Researcher: The target is an ATP/GTP-binding protein from Actinomycetes, possibly a single domain of it: MAQLARSSFVLPDPVIHASPRPEHLQLVGLPTWLWIDRGMWKPKSVTASVPGVSVTVTAKPALVVWWMGDGGKARCDGPGTPYSVGAAPAASSSDCSYTYSTSSAGQPENAFLVKSAITWTVRWSSGGQTGVLAPLTTTAASAFQVAQAQSLTTAPREV

The starting minibinder is: SVRTLRVEVDDDRVRVAIPPDIDPDDRLIIASRAMVPVLRRRGLLPEEWELVRAELLDDGTVRFRFRRGRRDRERRDQAQ

Backbone model:
Amino acid sequence: MAQLARSSFVLPDPVIHASPRPEHLQLVGLPTWLWIDRGMWKPKSVTASVPGVSVTVTAKPALVVWWMGDGGKARCDGPGTPYSVGAAPAASSSDCSYTYSTSSAGQPENAFLVKSAITWTVRWSSGGQTGVLAPLTTTAASAFQVAQAQSLTTAPREV
Amino acid sequence: SVRTLRVEVDDDRVRVAIPPDIDPDDRLIIASRAMVPVLRRRGLLPEEWELVRAELLDDGTVRFRFRRGRRDRERRDQAQ
């Protein structure tokens, strides 16, 4: 019963967000803020019933792992915090960020493939009893271009 | 490197050339972040400066003007 109910879950994939935005540029040596859409960060439940027996299975989002495409990972205990316009330019997110040490030059389309994965903890309940089931995972991907910032070469000034 | 953001620093002014394929509403964010490593290499810490103005120029450049913070002003006064 619990395994059949678990197999009928339709859990949402993460919606990837970052600052700077994924469609623009990330910067070497500066924290990229990472988050997923908070609207999906909620428990989901499914109930299966036969006469006399009912089992409810609940999946809760617990963890987001980010593979950053450069071989690095970020492990975040929640959905992350959206970037605030008032944050200092070099500030890290309080809960989910990653700092690239190299540009995405040489990668296909000059971008790292970033993957985000939500781990859902899964529990069942029936008639006052509870148990744990194997976790579930939902995923999404995005491409991040990572650039360097450099000063211009200037001619010496004459005084 | 595939893409390099050009940053020019002149006294209390910073100019950042932003690629034209970046939306105007994100240019300020990207420009403000791009100047940090350049300022740090010059021994200038953006956290010690107060931003007075940011302007998007016709050529896609973002120009910042700063007022130096109290700590930076104290260092300059003591140097005399």

Modeller: All the structures and outcomes here are model predictions, untested by experiment.

Researcher: Assess whether these binder replacements together damage binding: glutamate 8 to methionine, aspartate 10 to phenylalanine, isoleucine 29 to tyrosine and isoleucine 30 to phenylalanine.

Modeller: They do; predicted binding suffers, so the starting design remains our reference. There, strand residue Glu8 rests against target Leu152, and Asp10 has no lasting partner. In the helix, Ile29 grazes target Ser19 and Tyr83, and Ile30 meets target Pro20. Aromatic rings may crowd that patch, but the mutant cannot be placed reliably and no single replacement can be blamed.

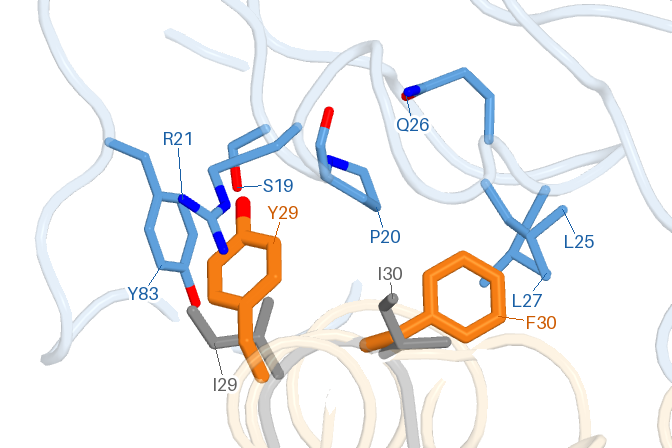
Isoleucine 29 to tyrosine and isoleucine 30 to phenylalanine, overlaid on the reference pose near target Ser19, Pro20 and Tyr83, with old side chains gray, new ones orange and target residues blue. In every panel, a dashed line is a polar contact in that particular model; only those that persist from model to model count as bonds in the text.

Researcher: Would valine 38 to serine leave the binder binding any differently?

Modeller: Yes, more weakly, by prediction. The binder's helical Val38 lies against Gln150 and Ser151 of a target strand. Small, polar serine probably covers that surface less well, though its position is uncertain.

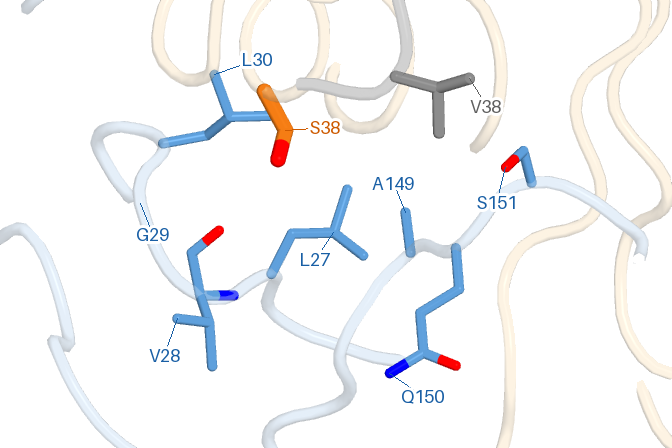
Valine 38 to serine, overlaid on the reference pose near target Gln150 and Ser151.

Researcher: Is the serine 32 to glutamate mutant going to bind worse?

Modeller: No, about equally in the prediction, so the reference stays. Ser32, in the binder's helix, only brushes target Pro89 and may have little to lose. The mutant's pose is doubtful, however.

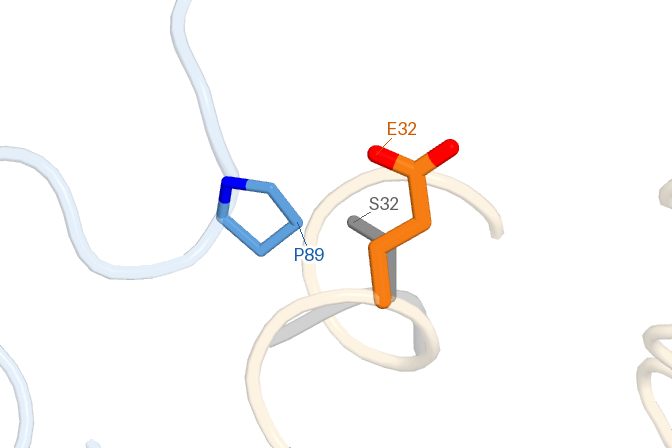
Serine 32 to glutamate, beside target Pro89.

Researcher: Does alanine 34 to methionine render the binder less effective?

Modeller: Yes, it is expected to bind less effectively. The binder's helical Ala34 sits just within reach of target Leu27 and Ala149. No dependable pose emerges for methionine, which may be too long for the gap.

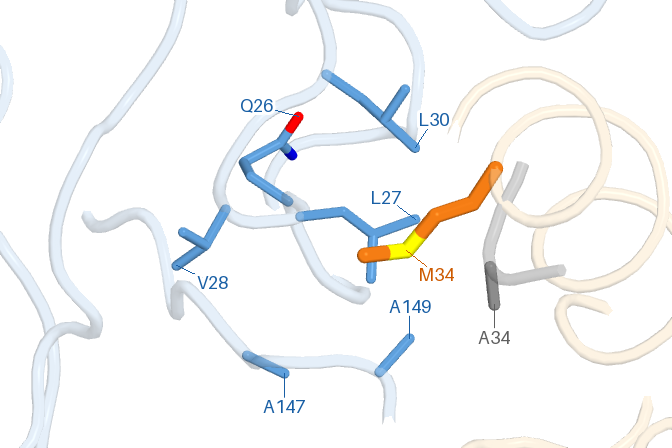
Alanine 34 to methionine, overlaid on the reference pose near target Leu27 and Ala149.

Researcher: Compare the reference with a mutant combining arginine 3 to valine, arginine 6 to methionine, aspartate 26 to asparagine and valine 38 to lysine. Which binds more tightly?

Modeller: The reference is predicted to. Its Arg3 lies against target Leu25 and Ala147, Arg6 against target Leu152, and Val38 against the target strand. Its Asp26 forms a salt bridge with target Arg21 and a hydrogen bond to target His24. Neutral asparagine cannot keep a salt bridge, but with several changes and an unsettled pose, the cause stays open.

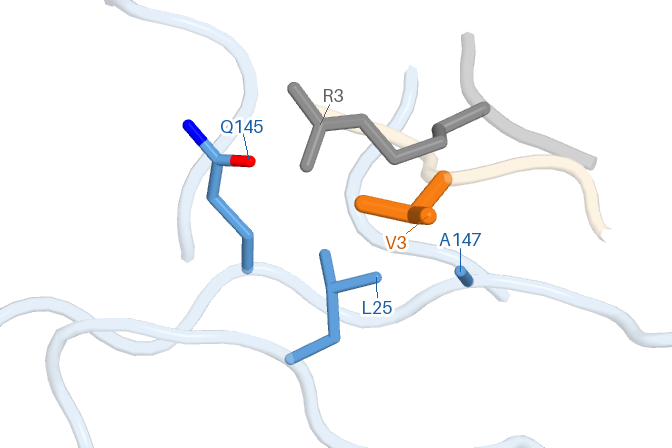
Arginine 3 to valine, overlaid on the reference pose near target Leu25 and Ala147.

Researcher: Assess whether leucine 5 to methionine, arginine 6 to glutamine, aspartate 26 to glycine and arginine 33 to lysine together damage binding.

Modeller: They do; computed binding suffers, and the placement is unreliable. In the reference, Leu5 touches target Leu25 and pairs its backbone with target Gln148 and Gln150, while Arg6 meets target Leu152. Binder Arg33 reaches target Pro20, Tyr83 and Pro89. Glycine removes Asp26's polar side chain and tends to loosen helices, though any of these replacements could contribute.

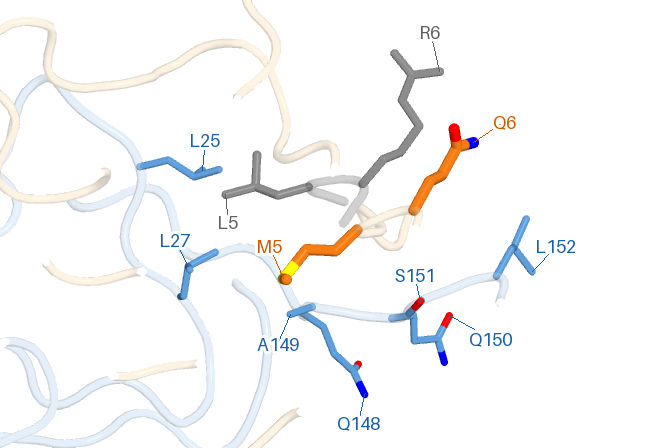
Leucine 5 to methionine and arginine 6 to glutamine, beside target Leu25 and Gln148 through Leu152.

Researcher: Would arginine 3 to phenylalanine alone change binding?

Modeller: Yes, it is modelled as weaker. Besides its side-chain contacts, binder Arg3 makes a backbone hydrogen bond with target Gln148, just ahead of the binder's first strand. A wholly nonpolar ring may suit this spot poorly, but there is no trustworthy pose to confirm that.

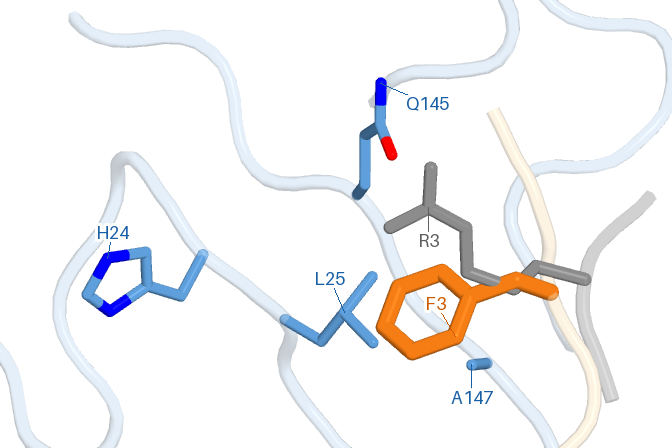
Arginine 3 to phenylalanine, overlaid on the reference pose near target Leu25 and Ala147.

Researcher: Is the isoleucine 30 to threonine mutant going to bind worse?

Modeller: Yes, worse, according to the prediction. Binder Ile30 meets the nonpolar ring of target Pro20. Threonine's new contacts are unresolved, but being shorter and more polar, it plausibly makes a poorer partner.

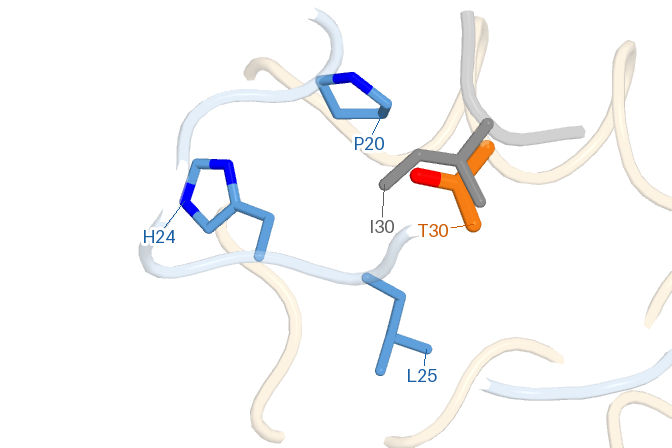
Isoleucine 30 to threonine, near target Pro20, His24 and Leu25.

Researcher: Does isoleucine 22 to asparagine render the binder less effective?

Modeller: Yes, predicted binding falls. Ile22, in a binder loop, nestles against target His24 and Leu25. An amide probably cannot reproduce that close hydrophobic fit, although the mutant's arrangement is uncertain.

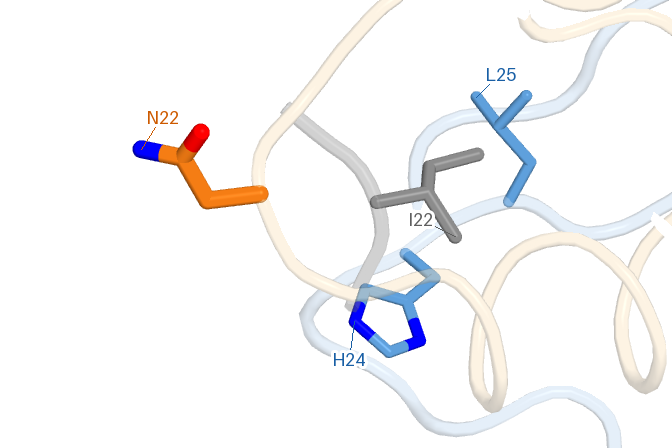
Isoleucine 22 to asparagine, beside target His24 and Leu25.

Researcher: Which binds more tightly, the aspartate 25 to phenylalanine mutant or the reference?

Modeller: The mutant is predicted to, and it becomes the reference. In the binder's helix, Asp25 only skims target Arg21, whereas Phe25 settles against target Val85. Elsewhere, binder Ser1 gains contact with target Asn110 and Ala34 with target Leu27. Binder Arg3 shifts from target Leu25 to Ala105, and Arg33 loses a hydrogen bond to the backbone of target Pro31. The gain could reflect the ring's contact, the removal of aspartate or this wider resettling.

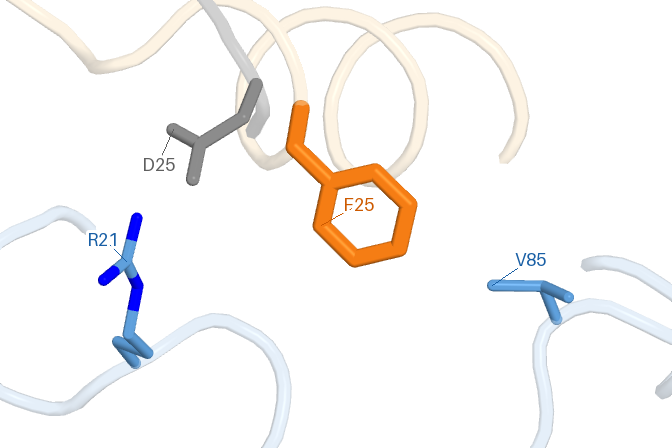
Aspartate 25 to phenylalanine, near target Arg21 and Val85.

Researcher: Assess whether arginine 3 to histidine, phenylalanine 25 to glutamate, isoleucine 30 to leucine and arginine 33 to alanine together damage binding.

Modeller: They don't; predicted binding improves greatly, and all four carry forward into the new reference. Binder His3 keeps the contact with target Ala105 and the backbone bond to target Gln148. Binder Leu30, like isoleucine, meets target Pro20 and Leu25, while Glu25 only grazes target Tyr83 and Val85.

Binder Ala33 gives up arginine's hydrogen bonds to target Ser19 and its contacts with Pro20, Tyr83 and Pro89, and touches target Leu30 instead. Binder Asp26 gains contact with target Pro20, while Ala34 and Pro37 ease away from the target. A smaller residue at 33 may let the helix seat better, but no replacement can be credited alone.

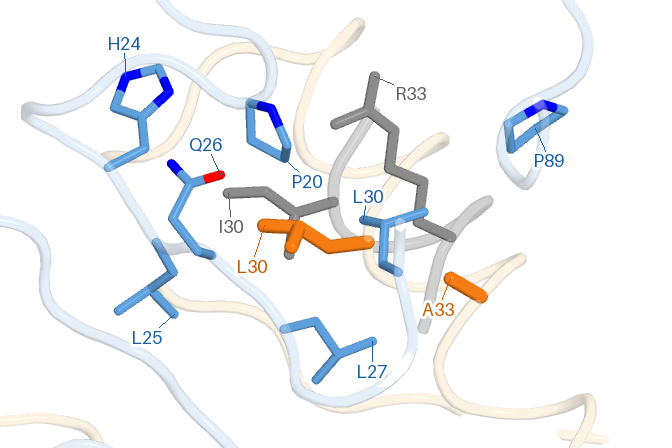
Arginine 33 to alanine and isoleucine 30 to leucine, near target Pro20, Leu25, Leu30 and Pro89.

Researcher: Would alanine 34 to isoleucine leave the binder binding any differently?

Modeller: Yes, far more weakly in the model, with no credible placement. Binder Ala34 again lightly touches target Leu27 and Ala149. Since methionine also fared poorly, I infer that this space is too tight for larger side chains.

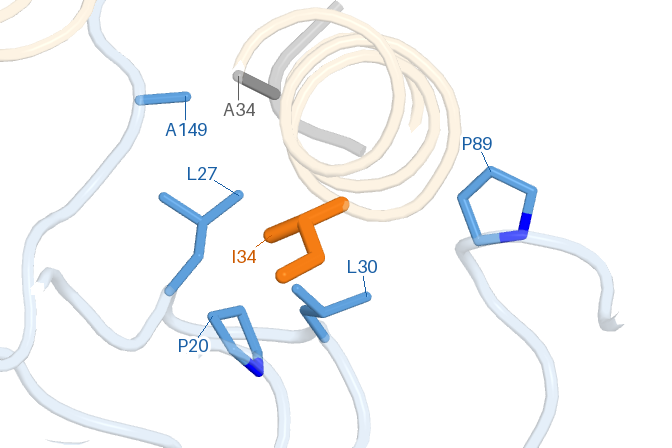
Alanine 34 to isoleucine, overlaid on the reference pose near target Leu27 and Ala149.

Researcher: Is the isoleucine 29 to leucine mutant going to bind worse?

Modeller: No, it is predicted to bind better, and becomes the reference. Binder Ile29 rests on target Tyr83; Leu29 keeps that and also reaches target Pro20, Leu30 and Pro89. Leucine branches farther from the backbone, which seems to fit this hydrophobic patch, and it generally favors helices.

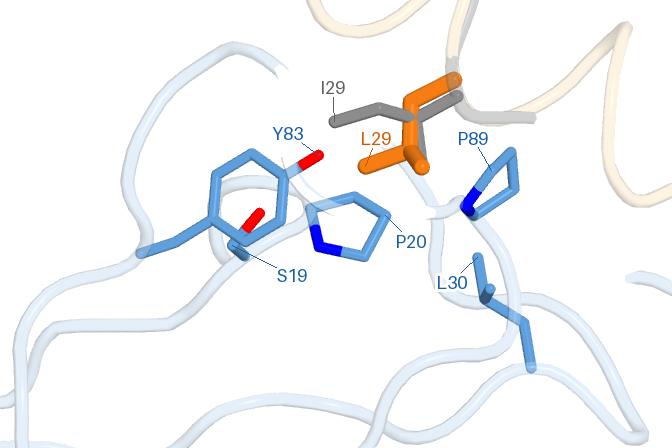
Isoleucine 29 to leucine, among target Pro20, Leu30, Tyr83 and Pro89.

Researcher: Does isoleucine 22 to leucine render the binder less effective?

Modeller: Yes, far less effective, by prediction. Binder Ile22's fit against target His24 and Leu25 gives way to an uncertain pose. Both asparagine and the equally greasy leucine lose ground, suggesting that isoleucine's shape matters here.

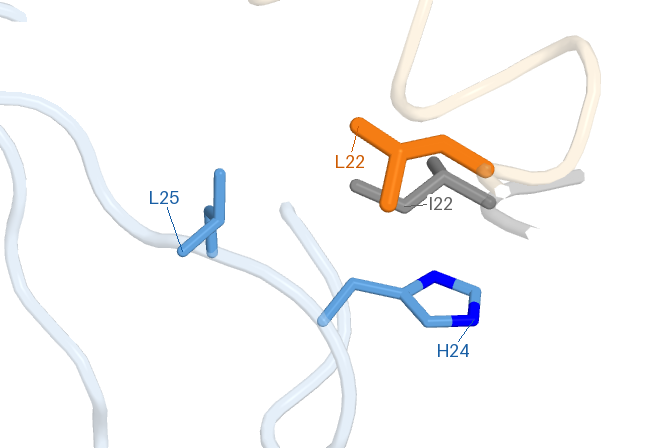
Isoleucine 22 to leucine, beside target His24 and Leu25.

Researcher: Compare the reference with serine 1 to proline, valine 7 to arginine, isoleucine 22 to arginine and leucine 29 to isoleucine combined. Which binds more tightly?

Modeller: The reference, by a wide predicted margin. Its Ser1 hydrogen-bonds to target Asn110, and its Val7 pairs through the backbone with target Gln150 and Leu152. The mutant alters both, puts a charge at the sensitive position 22 and undoes Leu29. It cannot be positioned with confidence, and these effects cannot be separated.

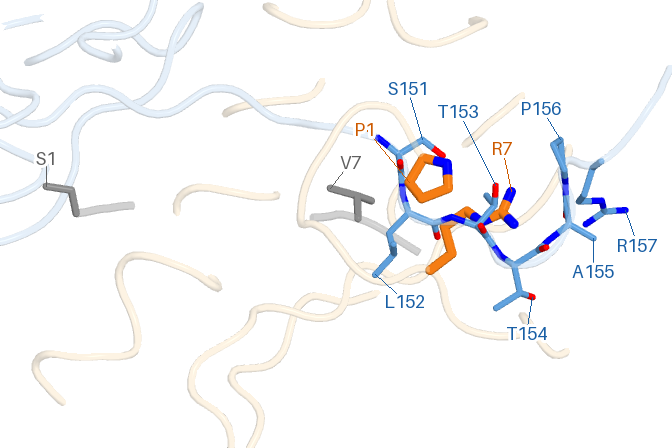
Valine 7 to arginine and serine 1 to proline, overlaid on the reference pose, with target Ser151 through Arg157 drawn.

Researcher: Assess whether arginine 67 to glutamate damages binding.

Modeller: It does; predicted binding suffers badly. Neither residue, on the binder's fourth strand, holds a contact with the target, so contacts don't explain this. The charge reversal might disturb the binder's own fold.

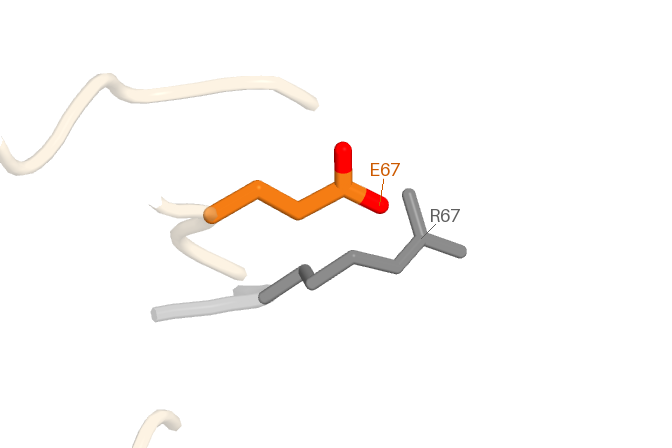
Arginine 67 to glutamate, with no target residue close enough to draw.

Researcher: Would arginine 53 to glycine change binding?

Modeller: Yes, it is expected to be much weaker. This position on the binder's third strand has no stable target contact before or after, though binder Ser1 loses its packing against target Asn110. That hardly explains so large a drop; glycine may destabilize the sheet.

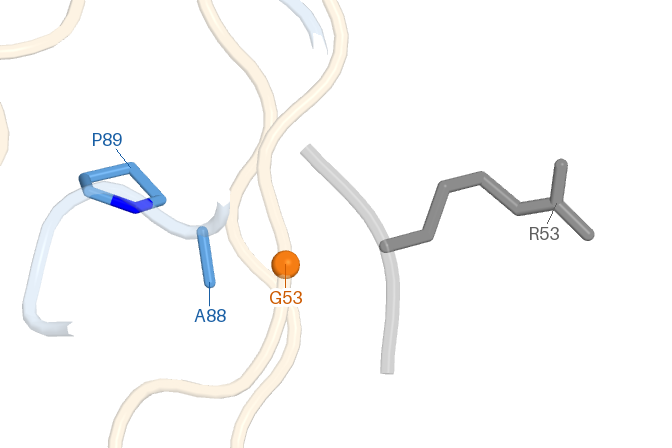
Arginine 53 to glycine, with the earlier binder overlaid on the new pose near target Ala88 and Pro89.

Researcher: Is a mutant with arginine 6 to tryptophan, glutamate 8 to tyrosine, aspartate 11 to asparagine and aspartate 23 to lysine going to bind worse?

Modeller: Yes, far worse in the prediction. Binder Trp6 extends arginine's contact with target Leu152 to Gln150 and Ser151, and Tyr8 meets that leucine more fully than glutamate. Binder position 11 stays clear of the target. Binder Lys23 still touches target His24 but loses aspartate's salt bridge to target Arg21, which binder Glu25 picks up. Binder Arg42 also loses its hydrogen bond to target Ser151. Those polar losses may outweigh the added packing, though no replacement is isolated.

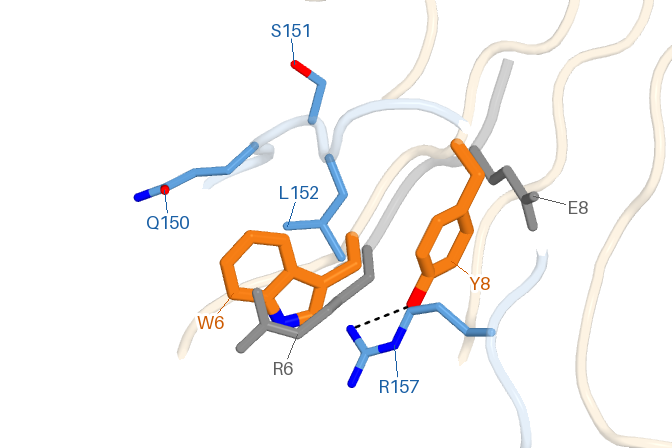
Arginine 6 to tryptophan and glutamate 8 to tyrosine, near target Gln150, Ser151 and Leu152.

Researcher: Does glutamate 25 to glycine render the binder less effective?

Modeller: No; it is predicted to be about equally effective, so the reference stays. Binder Glu25 only brushes target Arg21 and Val85, and glycine makes no lasting contact. This side chain appears dispensable in the present design.

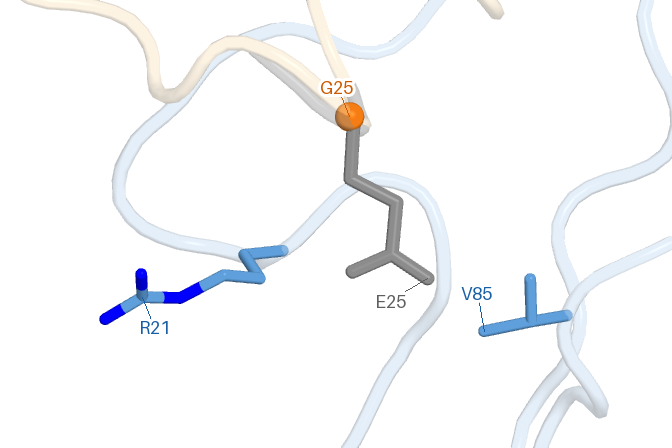
Glutamate 25 to glycine, near target Arg21 and Val85.

Researcher: Which design is best overall?

Modeller: The one carrying His3, Glu25, Leu29, Leu30 and Ala33. It has a confidently modelled interface and is predicted to bind far better than the start: SVHTLRVEVDDDRVRVAIPPDIDPEDRLLLASAAMVPVLRRRGLLPEEWELVRAELLDDGTVRFRFRRGRRDRERRDQAQ

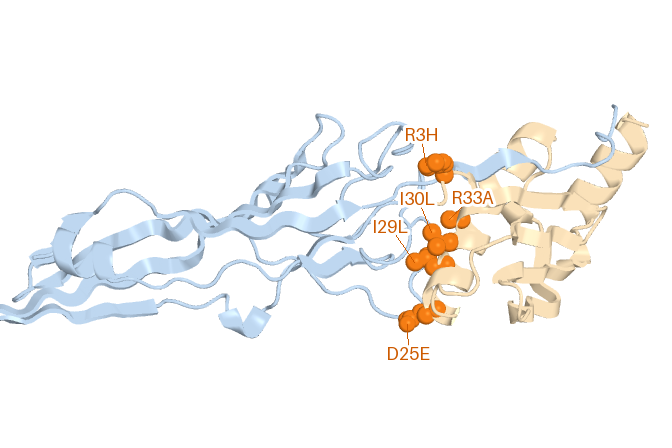
The final complex, with the target pale blue, the binder pale orange and side chains that differ from the start as orange spheres.

Researcher: What does this target want from a binder?

Modeller: The predictions favor an edge strand whose backbone, at binder positions 3, 5 and 7, pairs with target Gln148, Gln150 and Leu152. Beside it, they favor a helix with leucines at 29 and 30 covering the target's hydrophobic patch around Pro20, Leu25, Leu30, Tyr83 and Pro89. Alanine suits binder position 34, valine suits 38, and isoleucine at 22 fits target His24 and Leu25.

The best model also has binder Asp23 and Asp26 engaging target Arg21 and His24, and binder Arg42 bonding to target Ser151. Support for those aspartates, and for His3, Leu30 and Ala33, comes from combined replacements. Binder position 25 appears tolerant.

The predictions disfavor bulk at binder position 34, phenylalanine at 3, small polar residues at 30 and 38, and even a conservative swap at 22. They also favor keeping binder Arg53 and Arg67, although neither holds onto the target.